# A nanobody against a cupin domain protein from Myxococcia

The surface this nanobody covers is a patch of β-strands and adjoining loops on a cupin domain-containing protein from Myxococcia. It offers exposed backbone for hydrogen bonding, hydrophobic side chains, a histidine and several acidic groups.

Target sequence: MADGGSDKPGESRGALGPIATKVLYEDERVRIWDQLIEPGETTGPHHHALPYALVTVEGAPLDVIPVEGFPMMHGSETLSVDLPDRTASVLEAGSYEDARNTGDRPYRAILVEFKQAAQADA

Starting nanobody: QVQLVETGGGLVQAGGSLRLSCATSGFISDIDEVGWYRQAPGKERELVASILGGHIIMYADSVKGRFTISRDNAKNTISLEMNSLKPDDTAVYYCNIRRYSRGGEQNWGQGTQVTVSS

Predicted complex (target, then binder):
Amino acid sequence: MADGGSDKPGESRGALGPIATKVLYEDERVRIWDQLIEPGETTGPHHHALPYALVTVEGAPLDVIPVEGFPMMHGSETLSVDLPDRTASVLEAGSYEDARNTGDRPYRAILVEFKQAAQADA
Amino acid sequence: QVQLVETGGGLVQAGGSLRLSCATSGFISDIDEVGWYRQAPGKERELVASILGGHIIMYADSVKGRFTISRDNAKNTISLEMNSLKPDDTAVYYCNIRRYSRGGEQNWGQGTQVTVSS
Repeated sequence: MADGGSDKPGESRGALGPIATKVLYEDERVRIWDQLIEPGETTGPHHHALPYALVTVEGAPLDVIPVEGFPMMHGSETLSVDLPDRTASVLEAGSYEDARNTGDRPYRAILVEFKQAAQADA
Repeated sequence: QVQLVETGGGLVQAGGSLRLSCATSGFISDIDEVGWYRQAPGKERELVASILGGHIIMYADSVKGRFTISRDNAKNTISLEMNSLKPDDTAVYYCNIRRYSRGGEQNWGQGTQVTVSS
């Protein structure tokens, strides 16, 4: 098994990636993600285009980091967030953010994006 | 509508402490997020601390370790304990609630001034 070159070019500023690690399920109503962030690692910059549920399975302290030039939900300063095991919240679409696991254990979560809720009748 | 009234601001020397309170007119246990924001002259309003979903606590890096947010559903209050205050903490502090089930609707208090002298 030989890797003749890098399949991961240098990270470009402002490039956005997926909101989590792996899609587990998807249909017309929802997209469900597995998320794993190892200690010291990040999600990478991403955008929450849909409202979603965040279900923390194994928690960790995270830094939620602004993406240069784009709004984060709570402002423009890095946030220290403590995410306990087995908690859940629902969050609104719109935020651009990165997240880093600042703890010493893996962070695992399930994210459920709602494909229809963002278009609730006005 | 939930109404919010902040108290506890004032003038304090650097290194000192203050405790802010926010009285709410409604039942805060059914609100998705409660928080404190601040705004200094010429700057945007920024999150200081919040509690999301009752269990997820967030702090701006500039206040982590010095400030503690808490809430008391029985008394319908949200508190911010501020220790080791610095002149850079000088701002008007606002209580905020969010209801994500209502498209992220926010309610704000009138604000309370905190002034930290060197």

All structures and binding effects here come from computation rather than measurement. Residues are numbered sequentially along each chain, without an antibody numbering scheme.

At the start, the nanobody's Ile57, Tyr59 and Asp61 form backbone hydrogen bonds with target Asp82, Ser80 and Thr78. Its Glu33 meets target His74, Leu52 rests against target Ser89 and Leu91, and Tyr100 lies beside target Glu92. Each step makes substitutions in the nanobody and is compared with the reference, the best design so far.

## Step 1: S101I

Q: What does isoleucine do in place of Ser101 in CDR3?

A: The variant is predicted to bind better and becomes the reference. Neither side chain keeps a lasting contact with the target, although framework Ala60 now touches target Glu77. The contacts leave the gain unexplained.

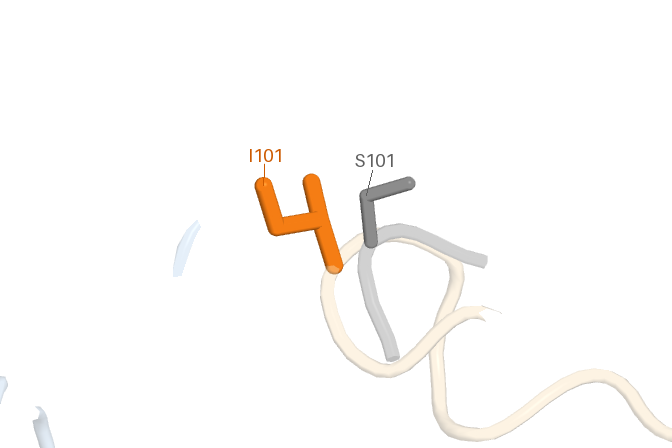
S101I, with the old side chain gray, the new one orange, and no target residue (blue in close-ups) near enough to draw. Only one of the repeated predictions is pictured each time, with dashes for its possible hydrogen bonds; the text counts only contacts that most of the models share.

## Step 2: E33Y + L52I + R98K + Y100F

Q: How does the nanobody fare with these substitutions across all three CDRs?

A: The set is predicted to be beneficial and is carried forward. In CDR1, Tyr33 lies against target His74 without the hydrogen bond Glu33 made, and framework Tyr37 now supplies one. In CDR2, Ile52 keeps target Leu91 but gives up Ser89, neighboring Ile56 reaches both, and Ile57 loses its backbone bond to target Asp82.

In CDR3, Lys98 preserves the salt bridge to target Glu92. Phe100 retains target Val90, Leu91 and Glu92 while releasing Met73. More hydrophobic side chains plausibly suit this patch, but this step cannot credit any single substitution.

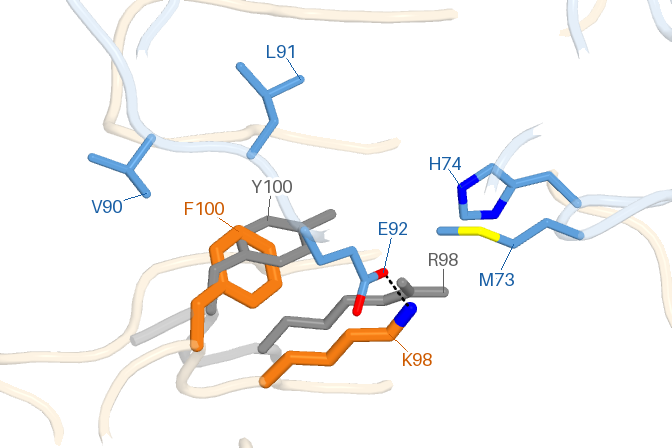
Y100F and R98K with target Met73, His74, Val90, Leu91 and Glu92.

## Step 3: I57W

Q: What happens when Ile57 in CDR2 becomes tryptophan?

A: This is expected to hurt badly, so Ile57 stays. Both residues only graze target Ser80, Val81 and Asp82. Binder His55 gains a hydrogen bond to the backbone of target Ala88, but Tyr33 leaves target His74, and Ile56 leaves target Ser89 and Leu91. The bulky ring may disturb how its neighbors sit.

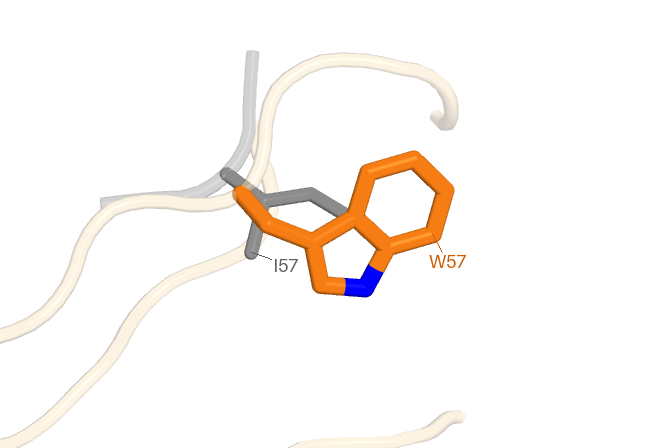
I57W, with no target residue close enough to draw.

## Step 4: Y59W

Q: How does tryptophan compare with Tyr59 in CDR2?

A: It is predicted to bind worse and is dropped. The backbone hydrogen bond to target Ser80 survives. Framework Glu46 gains contact with target Ser76, while Ile56 loses target Ser89 and Leu91. Since this position binds through its main chain, a larger ring probably has little to add.

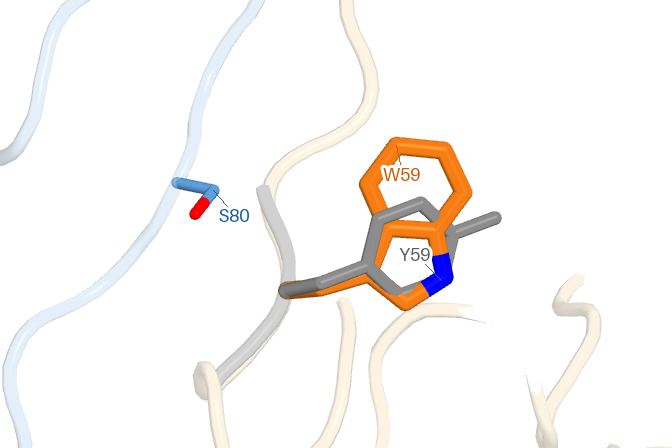
Y59W beside target Ser80.

## Step 5: I57T

Q: What is the effect of threonine at position 57?

A: The substitution is predicted to be neutral, and the reference stands. Threonine, β-branched like isoleucine, skims the same target residues, Ser80 to Asp82. Binder Glu46 and Ile56 shift just as in step 4, so those shifts alone cannot explain that step's decline.

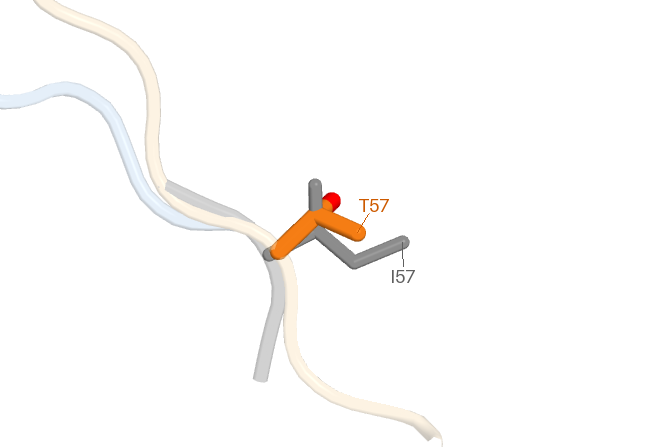
I57T, with no target residue within drawing range.

## Step 6: G54D

Q: What follows from replacing Gly54 in CDR2 with aspartate?

A: By the model, the variant is more likely to bind, and it becomes the reference. Neither residue holds on to the target, and no other contact changes. Aspartate might steady the CDR2 turn, but the contacts offer no explanation.

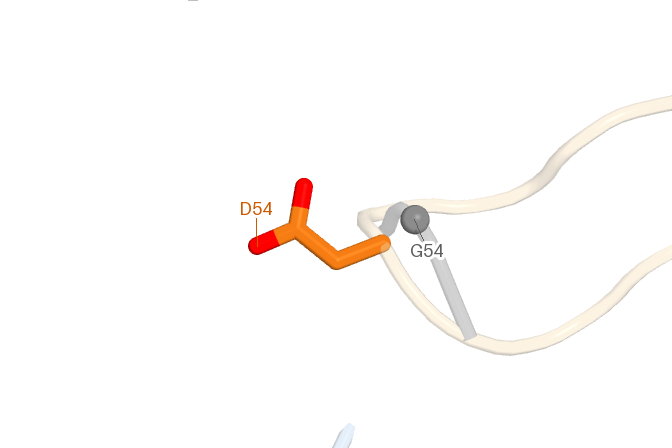
G54D, with no target residue near enough to show.

## Step 7: I52M

Q: How does methionine behave at position 52 in CDR2?

A: It is predicted to be strongly deleterious, and Ile52 remains. Met52 touches target Ser89 as well as Leu91, but Ile56 loses both, and binder Met58 loses target Val64. The long, flexible chain may crowd a space that the branched isoleucine shares with its neighbor.

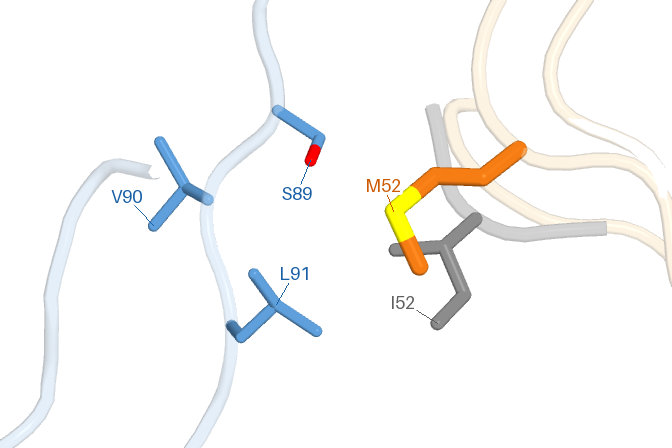
I52M with target Ser89, Val90 and Leu91.

## Step 8: Y33E + K98R + F100Y + I101S

Q: What if these positions return to their starting residues?

A: The variant is predicted to bind far worse and is set aside. Glu33 hydrogen-bonds to target His74, while Tyr37 stops doing so. Arg98 lacks the salt bridge to target Glu92 and only brushes Met73 and His74. Tyr100 and Ser101 both miss target Val90, which Phe100 and, by now, Ile101 touch in the reference. Met58 trades target Val64 for His74. The weakened CDR3 contacts are a plausible cause, though the blame cannot be divided.

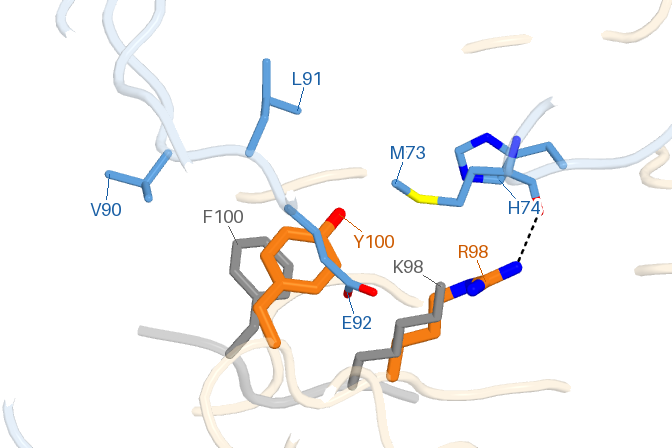
F100Y and K98R with target Met73, His74, Val90, Leu91 and Glu92.

## Step 9: Y33F + I52M + Y59L + F100K

Q: What does this combination do to the interface?

A: A large loss in binding is predicted, so none of it is kept. Phe33 still meets target His74, and Leu59 keeps the backbone bond to target Ser80. Lys100 gives up the phenyl ring's hold on target Val90, Leu91 and Glu92. Met52 repeats the contact changes of step 7, where it was costly alone, so the other substitutions cannot be judged individually.

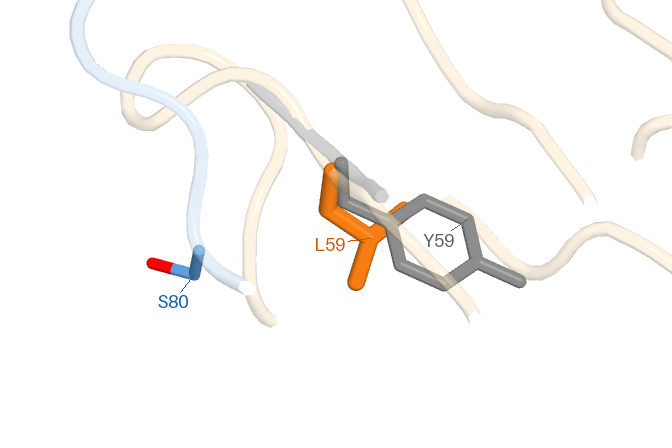
Y59L beside target Ser80.

## Step 10: I101W

Q: How does tryptophan fare at position 101?

A: It is expected neither to help nor to hurt, and Ile101 is retained. Trp101 loses the contact with target Val90, and nothing else changes. That contact therefore seems dispensable, at least with a large hydrophobic residue here.

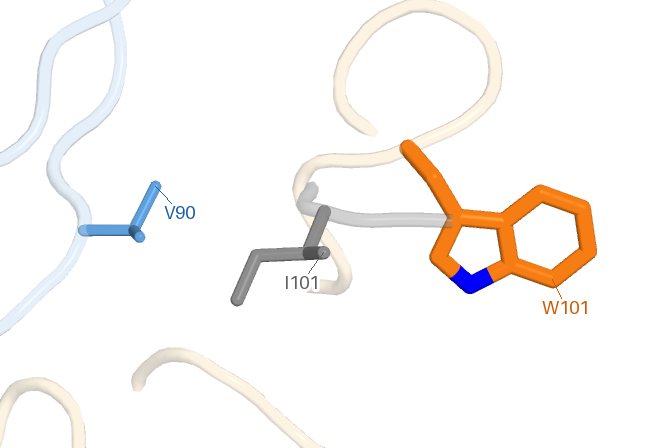
I101W near target Val90.

## Step 11: I57R

Q: What does arginine do at position 57?

A: The model rates this variant less likely to bind, and it is dropped. Arg57 stays at the fringe of target Ser80 to Asp82 and forms no salt bridge with the aspartate. Ile56 loses target Ser89 and Leu91, and Met58 loses target Val64, suggesting that CDR2 sits less snugly.

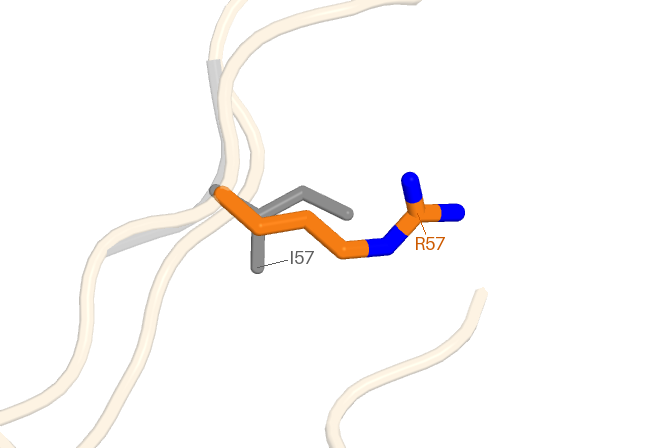
I57R, with no target residue close enough to appear.

## Step 12: I57T

Q: How does threonine at position 57 fare now that the reference carries Asp54?

A: This time it is predicted to be deleterious, so Ile57 stays. Thr57 forms a backbone hydrogen bond with target Asp82, but Ile56 and Met58 lose the same contacts as in step 11. The contrast with step 5 suggests that a substitution's effect can depend on the rest of the loop.

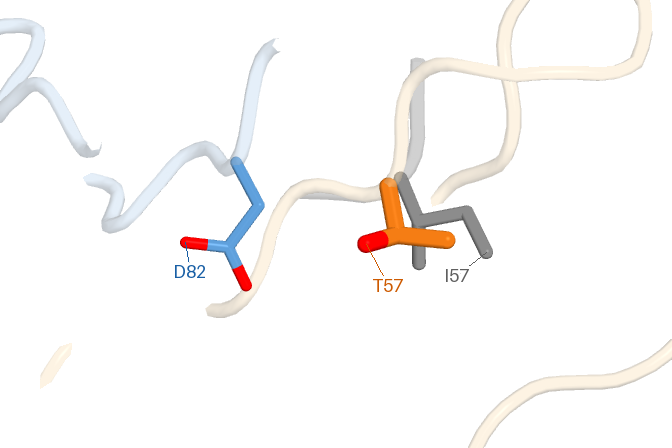
I57T beside target Asp82.

## Step 13: Y33R

Q: What happens with arginine in place of Tyr33?

A: The variant is predicted to bind much worse and is not kept. Arg33 stays against target His74, adds a hydrogen bond to it and forms a salt bridge with target Glu92. Binder His55 gains a hydrogen bond to target Ser89 and Phe100 reaches target Pro51, while Ile101 loses target Val90.

These mostly added contacts do not explain the decline. One possibility is that a charge is costly to bury here, especially with Lys98 already paired to Glu92.

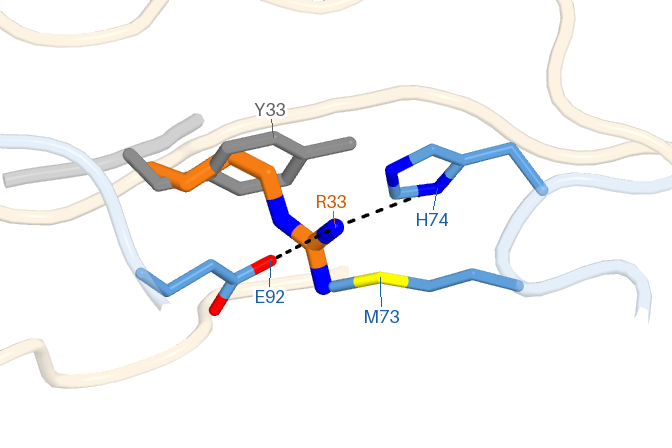
Y33R with target Met73, His74 and Glu92.

## Step 14: F100V

Q: How does valine compare with Phe100?

A: The substitution is expected to hurt, and Phe100 is retained. Val100 touches the same target residues, Val90, Leu91 and Glu92. However, Tyr33 moves from target His74 to Leu91 and Glu92, bonding to the latter's backbone, and Ile56 loses Leu91. The smaller side chain may leave a gap that draws Tyr33 out of place.

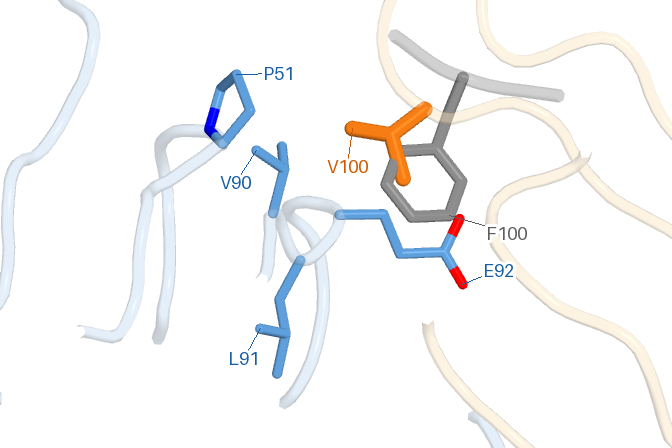
F100V with target Pro51, Val90, Leu91 and Glu92.

## Step 15: K98N

Q: What results when Lys98 becomes asparagine?

A: The variant is far less likely to bind, by the model, and Lys98 stays. The complex cannot be modelled reliably, so the new contacts are unknown. Lysine lies along target Glu92 and forms a salt bridge with it, which a short, neutral asparagine presumably cannot replace.

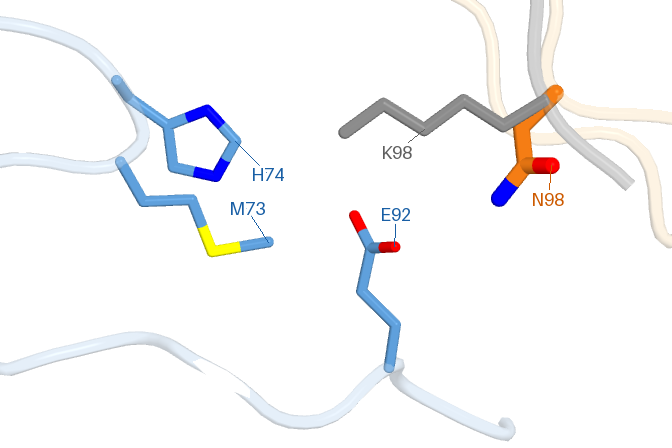
K98N laid onto the reference pose, with target Met73, His74 and Glu92.

## Step 16: Y33L + I57L + Y59G + I101V

Q: How does the nanobody respond to these substitutions together?

A: They are predicted to be highly deleterious and are discarded. No dependable binding arrangement emerges. The set removes the ring that meets target His74 and puts flexible glycine where the backbone bonds to target Ser80. It also alters the residues beside target Val81 and Val90, so no single cause can be identified.

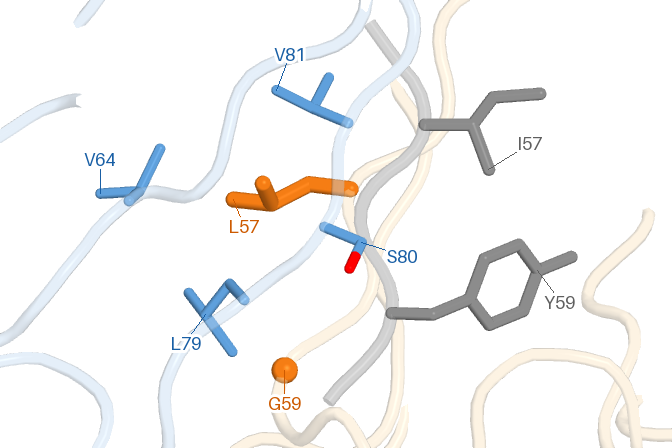
I57L and Y59G laid onto the reference pose, with target Val64, Leu79, Ser80 and Val81.

## Step 17: Y33E

Q: What does glutamate at position 33 do on its own?

A: It is predicted to bind far worse, so Tyr33 remains. Glu33 hydrogen-bonds to target His74 but does not lie against it as tyrosine does. Ile57 regains its backbone bond to target Asp82, yet Tyr37 loses target His74, Ile52 loses target Leu91 and Ile56 loses target Ser89. With step 13, this suggests that the site prefers an uncharged ring to either charge.

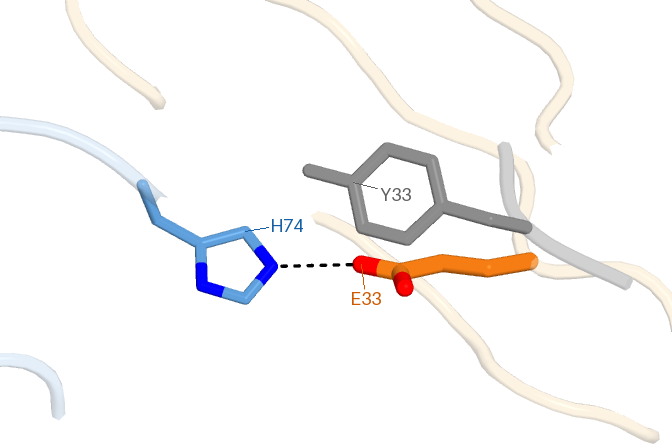
Y33E beside target His74.

## The best design

The design from step 6 is the best overall, carrying E33Y + L52I + G54D + R98K + Y100F + S101I. It is predicted to bind far better than the starting nanobody, and its interface is modelled with confidence.

Final nanobody: QVQLVETGGGLVQAGGSLRLSCATSGFISDIDYVGWYRQAPGKERELVASIIGDHIIMYADSVKGRFTISRDNAKNTISLEMNSLKPDDTAVYYCNIKRFIRGGEQNWGQGTQVTVSS

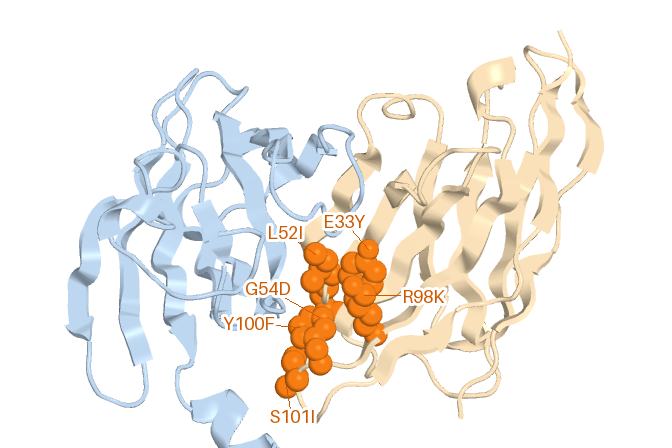
The final complex, with the target pale blue, the nanobody pale orange and side chains that differ from the start as orange spheres.

## What this target wants

The predictions favor an uncharged aromatic at binder position 33 against target His74, with Tyr37 supplying the hydrogen bond. They favor lysine at 98 for target Glu92, and phenylalanine at 100 across target Val90, Leu91 and Glu92. Isoleucine at 52 shares target Leu91 with Ile56, while Met58 covers target Val64, Leu79 and Val81.

Binder Leu47, Tyr59 and Asp61 make backbone bonds to target His74, Ser80 and Thr78, and Arg38, Glu46 and Ser62 engage target Ser76 and Glu77. Of these, only position 59 is varied, and tyrosine is preferred there. The model also favors Asp54, Ile57 and a hydrophobic residue at 101, despite little direct contact.

The predictions argue against charge at 33, methionine at 52, long or bulky residues at 57, tryptophan at 59, asparagine at 98 and a small side chain such as valine at 100. They also give no reason to trade well-fitted hydrophobic contacts for an extra hydrogen bond or salt bridge.